A binder for this site on KmtR, a bacterial helix-turn-helix transcriptional regulator, had to suit two kinds of chemistry at once. Prolines, alanines and other nonpolar residues offered small patches to cover, while nearby arginines, lysines and a glutamate needed polar partners or access to water.

Target sequence: MYADSGPDPLPDDQVCLVVEVFRMLADATRVQVLWSLADREMSVNELAEQVGKPAPSVSQHLAKLRMARLVRTRRDGTTIFYRLENEHVRQLVIDAVFNAEHAGPGIPRHHRAAGGLQSVAKASATKDVG

Starting antibody Fv: VH: QVQLQQPGTDLVKPGASVKLSCKASGYENIIHNLHWVKQRPGQGLEWIGNIADFNDDTNQNEKFKNKATLTVDKSSSTAYMHLSSLTSEDSAVYYCAISLDDHSYWGQGTTLTVSS VL: DIVMTQSQKFMSTSVGDRVSVTCKASQNVRDFLAWYQQKPGQSPKALIYSAKKHSSGVPDRFTGSGSGTDFTLTISDVQSEDLTEYFCEQNFKMHRTFGGGTKLEIK

A model of the two together, with the target as the first chain:
Amino acid sequence: MYADSGPDPLPDDQVCLVVEVFRMLADATRVQVLWSLADREMSVNELAEQVGKPAPSVSQHLAKLRMARLVRTRRDGTTIFYRLENEHVRQLVIDAVFNAEHAGPGIPRHHRAAGGLQSVAKASATKDVG
Amino acid sequence: QVQLQQPGTDLVKPGASVKLSCKASGYENIIHNLHWVKQRPGQGLEWIGNIADFNDDTNQNEKFKNKATLTVDKSSSTAYMHLSSLTSEDSAVYYCAISLDDHSYWGQGTTLTVSS
Amino acid sequence: DIVMTQSQKFMSTSVGDRVSVTCKASQNVRDFLAWYQQKPGQSPKALIYSAKKHSSGVPDRFTGSGSGTDFTLTISDVQSEDLTEYFCEQNFKMHRTFGGGTKLEIK
Repeated sequence: MYADSGPDPLPDDQVCLVVEVFRMLADATRVQVLWSLADREMSVNELAEQVGKPAPSVSQHLAKLRMARLVRTRRDGTTIFYRLENEHVRQLVIDAVFNAEHAGPGIPRHHRAAGGLQSVAKASATKDVG
Repeated sequence: QVQLQQPGTDLVKPGASVKLSCKASGYENIIHNLHWVKQRPGQGLEWIGNIADFNDDTNQNEKFKNKATLTVDKSSSTAYMHLSSLTSEDSAVYYCAISLDDHSYWGQGTTLTVSS
Repeated sequence: DIVMTQSQKFMSTSVGDRVSVTCKASQNVRDFLAWYQQKPGQSPKALIYSAKKHSSGVPDRFTGSGSGTDFTLTISDVQSEDLTEYFCEQNFKMHRTFGGGTKLEIK
């Protein structure tokens, strides 16, 4: 029996699922939709208004996100409400957004207060000076 | 490109039911959000509803709540609209469409005639 | 429901003219407004999306303008193939709605 030199490889089917998650995140509208859902569930009309895209376009993105198991639905009468599939998805979206805030020349740190998110503006306020 | 194939005509009697089909083909052969639109002669276009990849993922115009049932068969990339209790008011051209913010794909329409 | 009104059902024009088709929404739809052309026996063809942007392959003589509740499709230098029917559509809400149409006819 040999000690592993790192984590075991993921099974092929799990790798495919993970790749699909990143494929879904590689779209500006879907990022905005997922971010909007980080705080609450929303209908397609609310999401369309929030992200500034036509409702049918947002609905198509939501269908793709649901197929990839990044969102789930709840029907209330004639309205479907969307929410993030689970806390792992919520954390993934939050981390991706805050990691992108580090892309500038100073890297802000994020604080996570109870029920909310904060950025550590100290790093993001600095500019490179030659 | 996505292409949407619909049968050209269908003739039915009042009181019957009909199941209209819309087969998608193209790059992925996947229906992620397909809309149905009604157009009666001399009248404008009226949205019936949409369906995504799941049969419980529909939005419908309230006027058609008890008239139209939308389903999808992902394995054949075919959407269906079942119209029940047909009357002459259901005589129309029925389009399927996939609509995005920068373009749309429309089927050629099925002309449904409900005649005694 | 958001009601889309095209007040002129018919408009007479001549080849080479400039004509404007209007559309009014019953509430603010921002710029989520599309224009379609429909020739007899054919499905709708998208001309303009987001109030002002051309769909692929649409000639420059078609111009969309407006926002909010008042929208206009302008055809400069009308061609004989343009003498057909035009619809507006809001897609601000999932329950999308269409104007009643405007038919351009030869004067």

All structures and binding effects here were computational predictions, with no experimental measurements behind them. Antibody residues carry H: or L: for the heavy or light chain and are numbered sequentially along each; target residues have no prefix. Each trial was built on and compared with the template, the best design up to that point.

## Trial 1: Two amides and a ring

Serine went in place of H:Asn33, leucine in place of H:Phe54 and glutamine in place of L:Asn91. H:Asn33 had hydrogen-bonded to Ser59, H:Phe54 had rested against Arg66 and Met67, and L:Asn91 had touched Pro54 and Pro56 while its backbone bonded to that of Ala55. The calculation strongly disfavored the combination. No reliable pose emerged, leaving the cause unresolved.

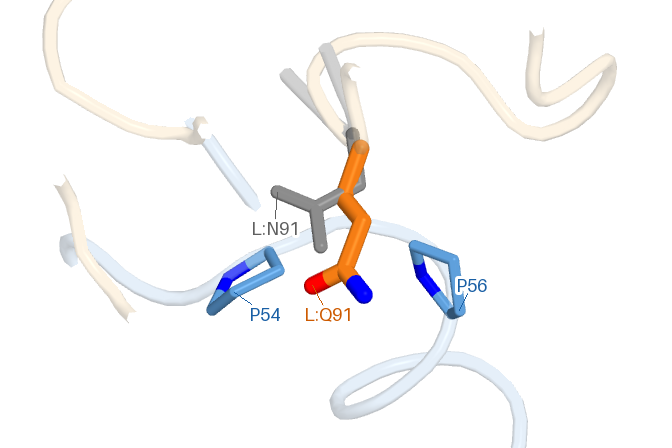
Glutamine in place of L:Asn91 near Pro54 and Pro56, with the old side chain gray, the new orange and target residues blue. Dashes in these pictures mark polar contacts in a single prediction; the text goes by what most predictions agree on, which may be fewer bonds.

## Trial 2: Light-chain position 91

Glutamate in place of L:Asn91 altered the residue lying against Pro54 and Pro56. Predicted affinity decreased. The complex could not be modelled confidently, but a longer, charged side chain plausibly suited those nonpolar rings poorly.

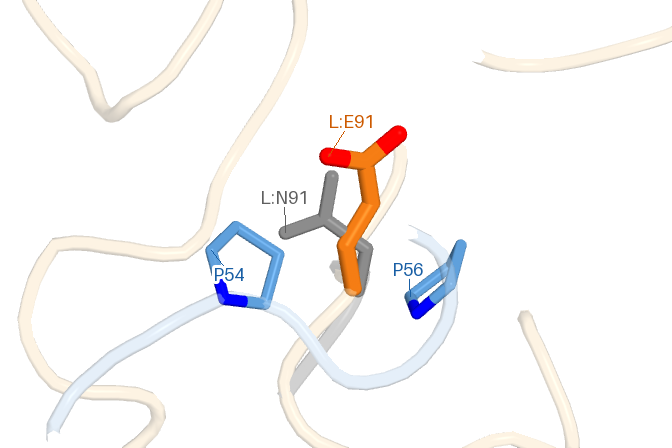
Glutamate in place of L:Asn91, beside Pro54 and Pro56.

## Trial 3: CDR-H1 and CDR-L3

Aspartate in place of H:Asn33's neighbor H:His32, which had contacted Ala63 and Lys64, accompanied glutamine in place of L:Asn91 at the prolines. The result was a large predicted loss, with no dependable pose. Every variant that lengthened L:Asn91 had fared worse, suggesting limited room there.

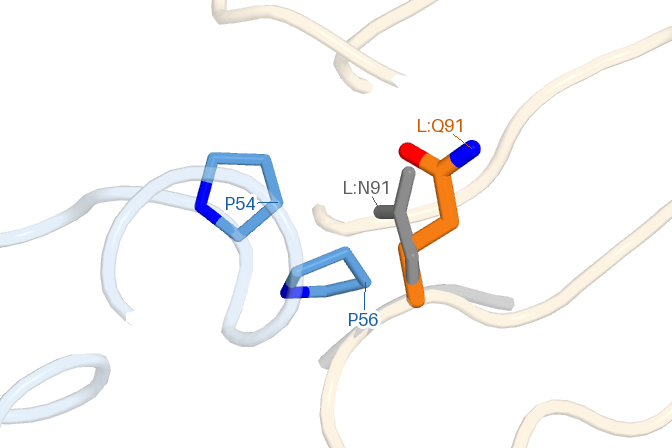
Glutamine in place of L:Asn91, with Pro54 and Pro56.

## Trial 4: Facing the target helix

Aspartate in place of H:His32, by Ala63 and Lys64, was paired with threonine in place of H:Asp53, by Met67. This design was much less likely to bind, by the model. Its pose was uncertain, though the result suggested that a nearby lysine did not guarantee a benefit from adding an acid.

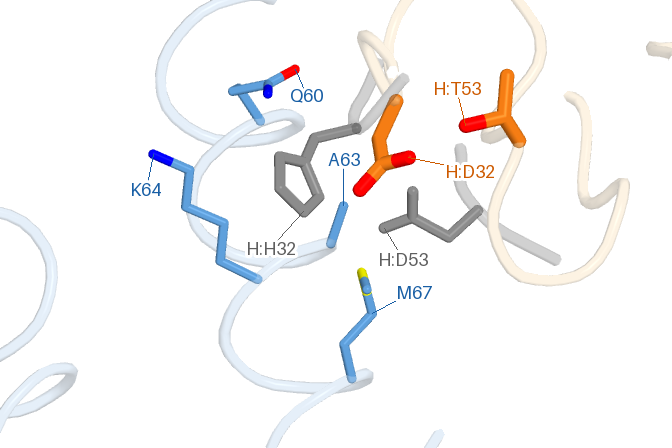
Aspartate in place of H:His32 and threonine in place of H:Asp53, near Gln60, Ala63, Lys64 and Met67.

## Trial 5: The two CDR3 loops

Threonine went in place of H:Ile98, which had grazed Gln60, and tyrosine in place of L:Phe92, which had brushed Asn45, Ala48, Glu49 and Ala55. The pair was expected to hurt. No trustworthy pose resulted, and such faint original contacts did not explain the outcome.

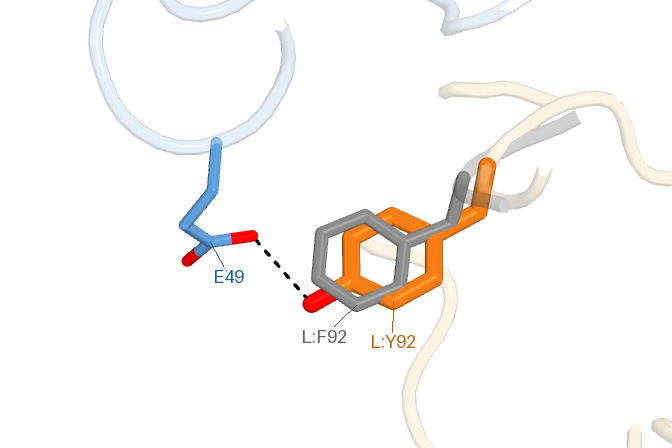
Tyrosine in place of L:Phe92, near Glu49.

## Trial 6: Three leucines

Leucine went in place of H:Asp57, L:Phe32 and L:Phe92. The aspartate had formed a salt bridge with Arg66 and a hydrogen bond with Tyr82; L:Phe32 had covered Gly52, Lys53 and Pro54, while L:Phe92 had been marginal. Predicted affinity fell sharply. The binding geometry was unresolved, but leucine could supply neither of the aspartate's polar interactions.

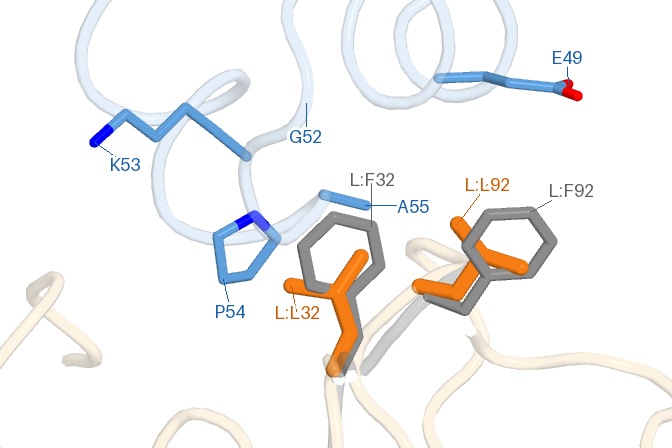
Leucine in place of L:Phe32 and L:Phe92, overlaid on the earlier design's pose, with Glu49, Gly52, Lys53, Pro54 and Ala55.

## Trial 7: Light-chain position 96

Leucine in place of L:Arg96 changed a residue that had only just reached Pro56. The calculation favored it, and it entered the template. The leucine packed against Pro56, and L:Met94 shifted its contact from Ser59 to that proline. Hydrocarbon probably made a better neighbor for the ring than a charged group that was costly to remove from water.

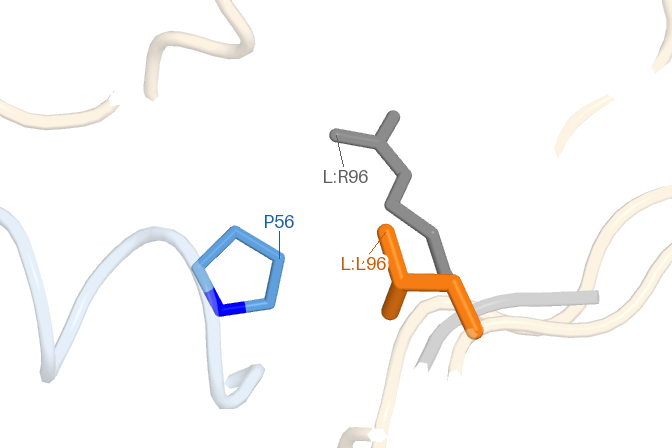
Leucine in place of L:Arg96, beside Pro56.

## Trial 8: Along CDR-H2

Tyrosine went in place of H:Phe54, leucine in place of H:Asp56 and glutamate in place of H:Asp57. The ring had touched Arg66 and Met67, and both aspartates had paired with Arg66. A large loss was predicted. The glutamate kept its salt bridge, but the tyrosine made no stable contact and the leucine merely skimmed Arg66 and Arg75. Lost packing and lost charge pairing may both have contributed.

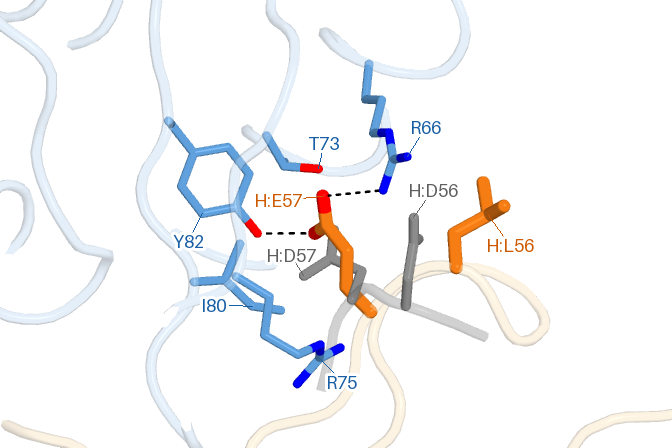
Glutamate in place of H:Asp57 and leucine in place of H:Asp56, with Arg66, Thr73, Arg75, Ile80 and Tyr82.

## Trial 9: Heavy-chain polar residues

Phenylalanine went in place of H:Asn33, valine in place of H:Asn50 and isoleucine in place of H:Asp56. These had respectively bonded to the Pro56 backbone, grazed Ser59 and paired with Arg66. The set was strongly disfavored by the calculation. No credible pose appeared; the nonpolar replacements may have left polar target groups without partners.

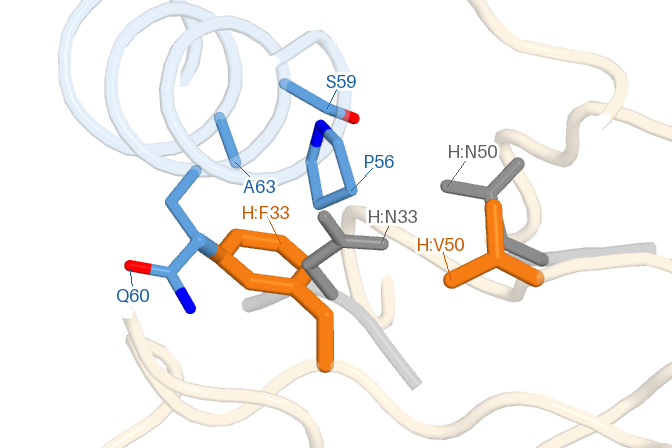
Phenylalanine in place of H:Asn33 and valine in place of H:Asn50, near Pro56, Ser59, Gln60 and Ala63.

## Trial 10: Heavy-chain position 57

Alanine in place of H:Asp57 changed a partner of Arg66 and Tyr82. Predicted affinity decreased. Alanine made only glancing contacts, so this single substitution pointed to the value of the carboxylate's salt bridge and hydrogen bond.

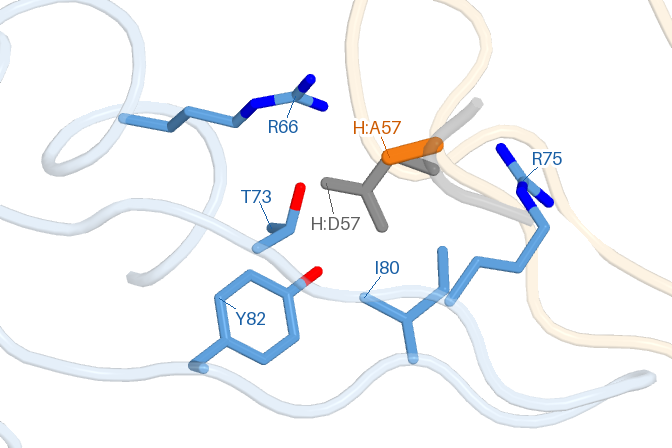
Alanine in place of H:Asp57, among Arg66, Thr73, Arg75, Ile80 and Tyr82.

## Trial 11: Opposite ends of the site

Glutamate in place of H:Asp57, the partner of Arg66 and Tyr82, came with glycine in place of H:Thr58 and leucine in place of L:Phe92. The threonine had hydrogen-bonded to Arg75; in this template, L:Phe92 had packed against Ala48 and Glu49 and bonded backbone to backbone with Ala55. The model judged the variant less likely to bind. Glutamate preserved both polar interactions, whereas glycine and leucine kept only faint contacts, making them the likelier causes.

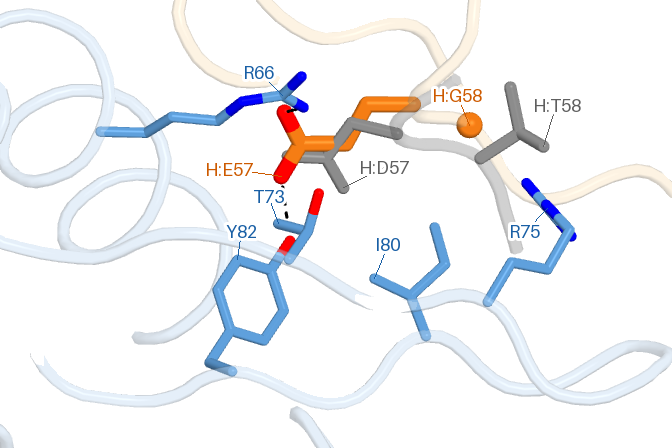
Glutamate in place of H:Asp57 and glycine in place of H:Thr58, with Arg66, Thr73, Arg75, Ile80 and Tyr82.

## Trial 12: Light-chain position 32

Leucine in place of L:Phe32 altered the residue covering Gly52, Lys53 and Pro54. It was expected to hurt. Leucine still reached Lys53 and Pro54 but missed Gly52, suggesting that a flat ring fitted this loop better.

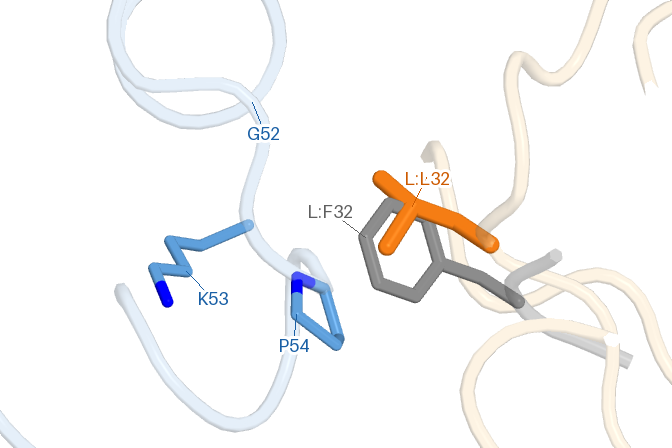
Leucine in place of L:Phe32, beside Gly52, Lys53 and Pro54.

## Trial 13: CDR-H2 and CDR-L3

Glutamate went in place of H:Asp53, then touching Ala63, and proline in place of L:Phe92, whose backbone had bonded to Ala55. Predicted affinity dropped steeply. Proline may have distorted CDR-L3, but without a reliable pose or separate variants this remained conjecture.

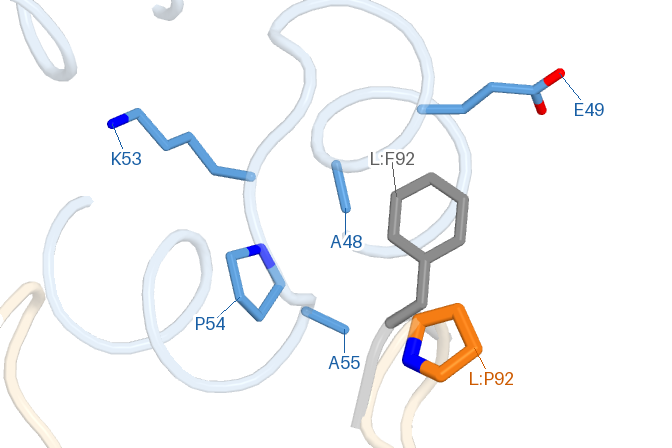
Proline in place of L:Phe92, near Ala48, Glu49, Lys53, Pro54 and Ala55.

## Trial 14: An isoleucine and two phenylalanines

Valine went in place of H:Ile31, which had no stable target contact, histidine in place of L:Phe32 on the Gly52–Pro54 loop, and serine in place of L:Phe92 by Ala48, Glu49 and Ala55. A predicted gain followed, and all three joined the template. Histidine retained the ring's packing and added a hydrogen bond to the Gly52 backbone. Serine hardly touched the target, and valine remained out of contact. The new bond was a plausible reason, though no variant isolated it.

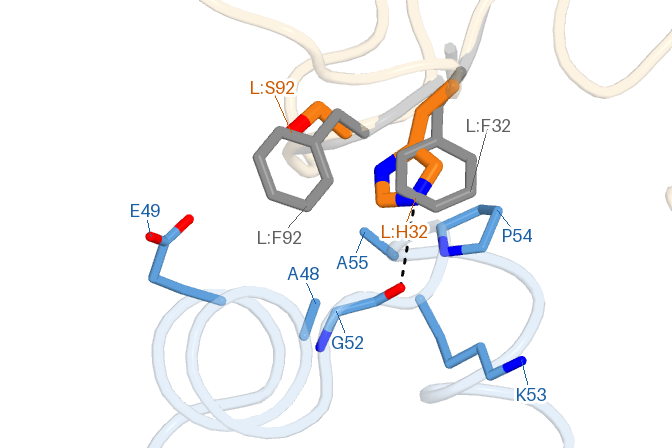
Histidine in place of L:Phe32 and serine in place of L:Phe92, with Ala48, Glu49, Gly52, Lys53, Pro54 and Ala55.

## Trial 15: CDR-H2 and CDR-L1

Serine went in place of H:Asp53, by Ala63, lysine in place of L:Arg30, and glycine in place of L:His32 on the Gly52 loop. The arginine had engaged both the side chain and backbone of Glu49. This combination was expected to hurt badly. Its pose was indeterminate, although glycine necessarily gave up the ring's packing and hydrogen bond.

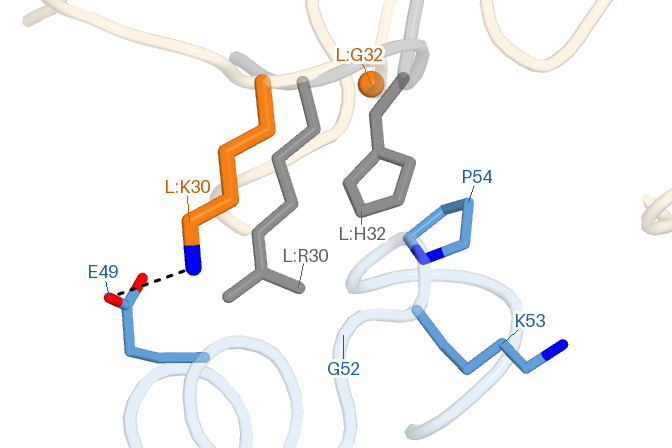
Lysine in place of L:Arg30 and glycine in place of L:His32, near Glu49, Gly52, Lys53 and Pro54.

## Trial 16: Heavy-chain positions 52 and 55

Isoleucine went in place of H:Ala52, which had brushed Ser59, Ala63 and Tyr82, and aspartate in place of H:Asn55, which had lacked a stable contact. Predicted affinity increased, and both were carried forward. Isoleucine packed against Ile80, and aspartate paired with Arg66. Elsewhere, H:Tyr27 gained a hydrogen bond to Gln60 and H:Glu28 a salt bridge with Lys64, while H:Asn33 moved its backbone partner from Pro56 to Ser59. Some packing on Pro56 and Gly52 was lost. Either substitution, or the wider resettling, could have supplied the benefit.

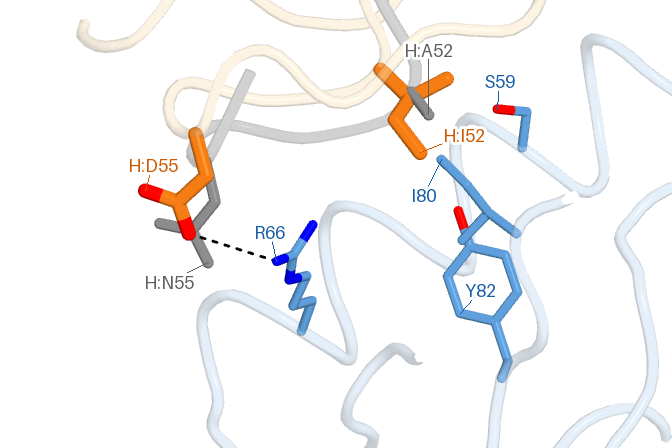
Isoleucine in place of H:Ala52 and aspartate in place of H:Asn55, with Ser59, Arg66, Ile80 and Tyr82.

## Trial 17: Heavy-chain position 28

Tyrosine in place of H:Glu28 changed the salt-bridge partner of Lys64. The predicted loss was large. Tyrosine found no lasting contact, and H:Tyr27 and H:Asn33 lost interactions with Gln60, suggesting that the salt bridge had helped position CDR-H1.

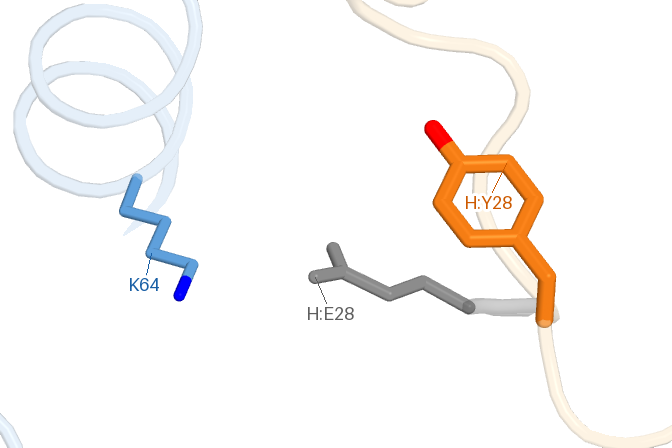
Tyrosine in place of H:Glu28, near Lys64.

## What the predictions favored

The best design came from trial 16 and carried H:Val31, H:Ile52, H:Asp55, L:His32, L:Ser92 and L:Leu96. The calculation favored it greatly over the start, with moderate confidence in its interface.

Final sequence: VH: QVQLQQPGTDLVKPGASVKLSCKASGYENIVHNLHWVKQRPGQGLEWIGNIIDFDDDTNQNEKFKNKATLTVDKSSSTAYMHLSSLTSEDSAVYYCAISLDDHSYWGQGTTLTVSS VL: DIVMTQSQKFMSTSVGDRVSVTCKASQNVRDHLAWYQQKPGQSPKALIYSAKKHSSGVPDRFTGSGSGTDFTLTISDVQSEDLTEYFCEQNSKMHLTFGGGTKLEIK

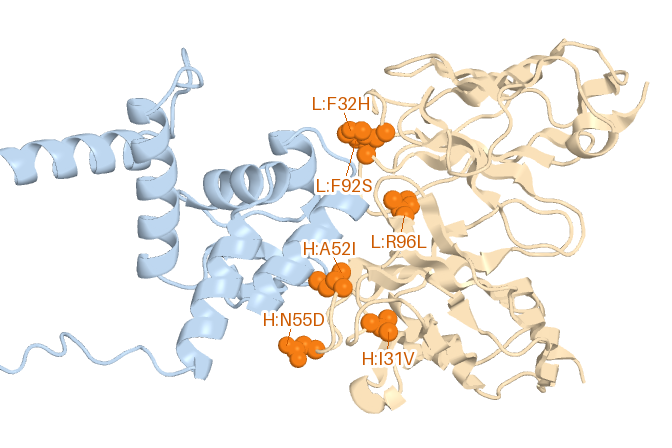
The final complex, with the target pale blue, the binder pale orange and side chains differing from the start as orange spheres.

The predictions favored acids facing the target's basic residues: H:Glu28 at Lys64, and H:Asp53, H:Asp55 and H:Asp57 around Arg66, the last also reaching Arg75. Nonpolar side chains suited the hydrophobic patches, with L:Leu96 and L:Met94 on Pro56, H:Ile52 on Ile80 and H:Phe54 on Met67. The Gly52–Pro54 loop appeared to prefer a ring at L:32, possibly one able to donate a hydrogen bond. The best design also retained compact amides at H:Asn33 and L:Asn91, and L:Arg30 opposite Glu49.

The clearest things to avoid, according to single substitutions, were removing the acid at H:28 or H:57, putting glutamate at L:91, exchanging the L:32 ring for leucine, and keeping arginine at L:96 beside Pro56.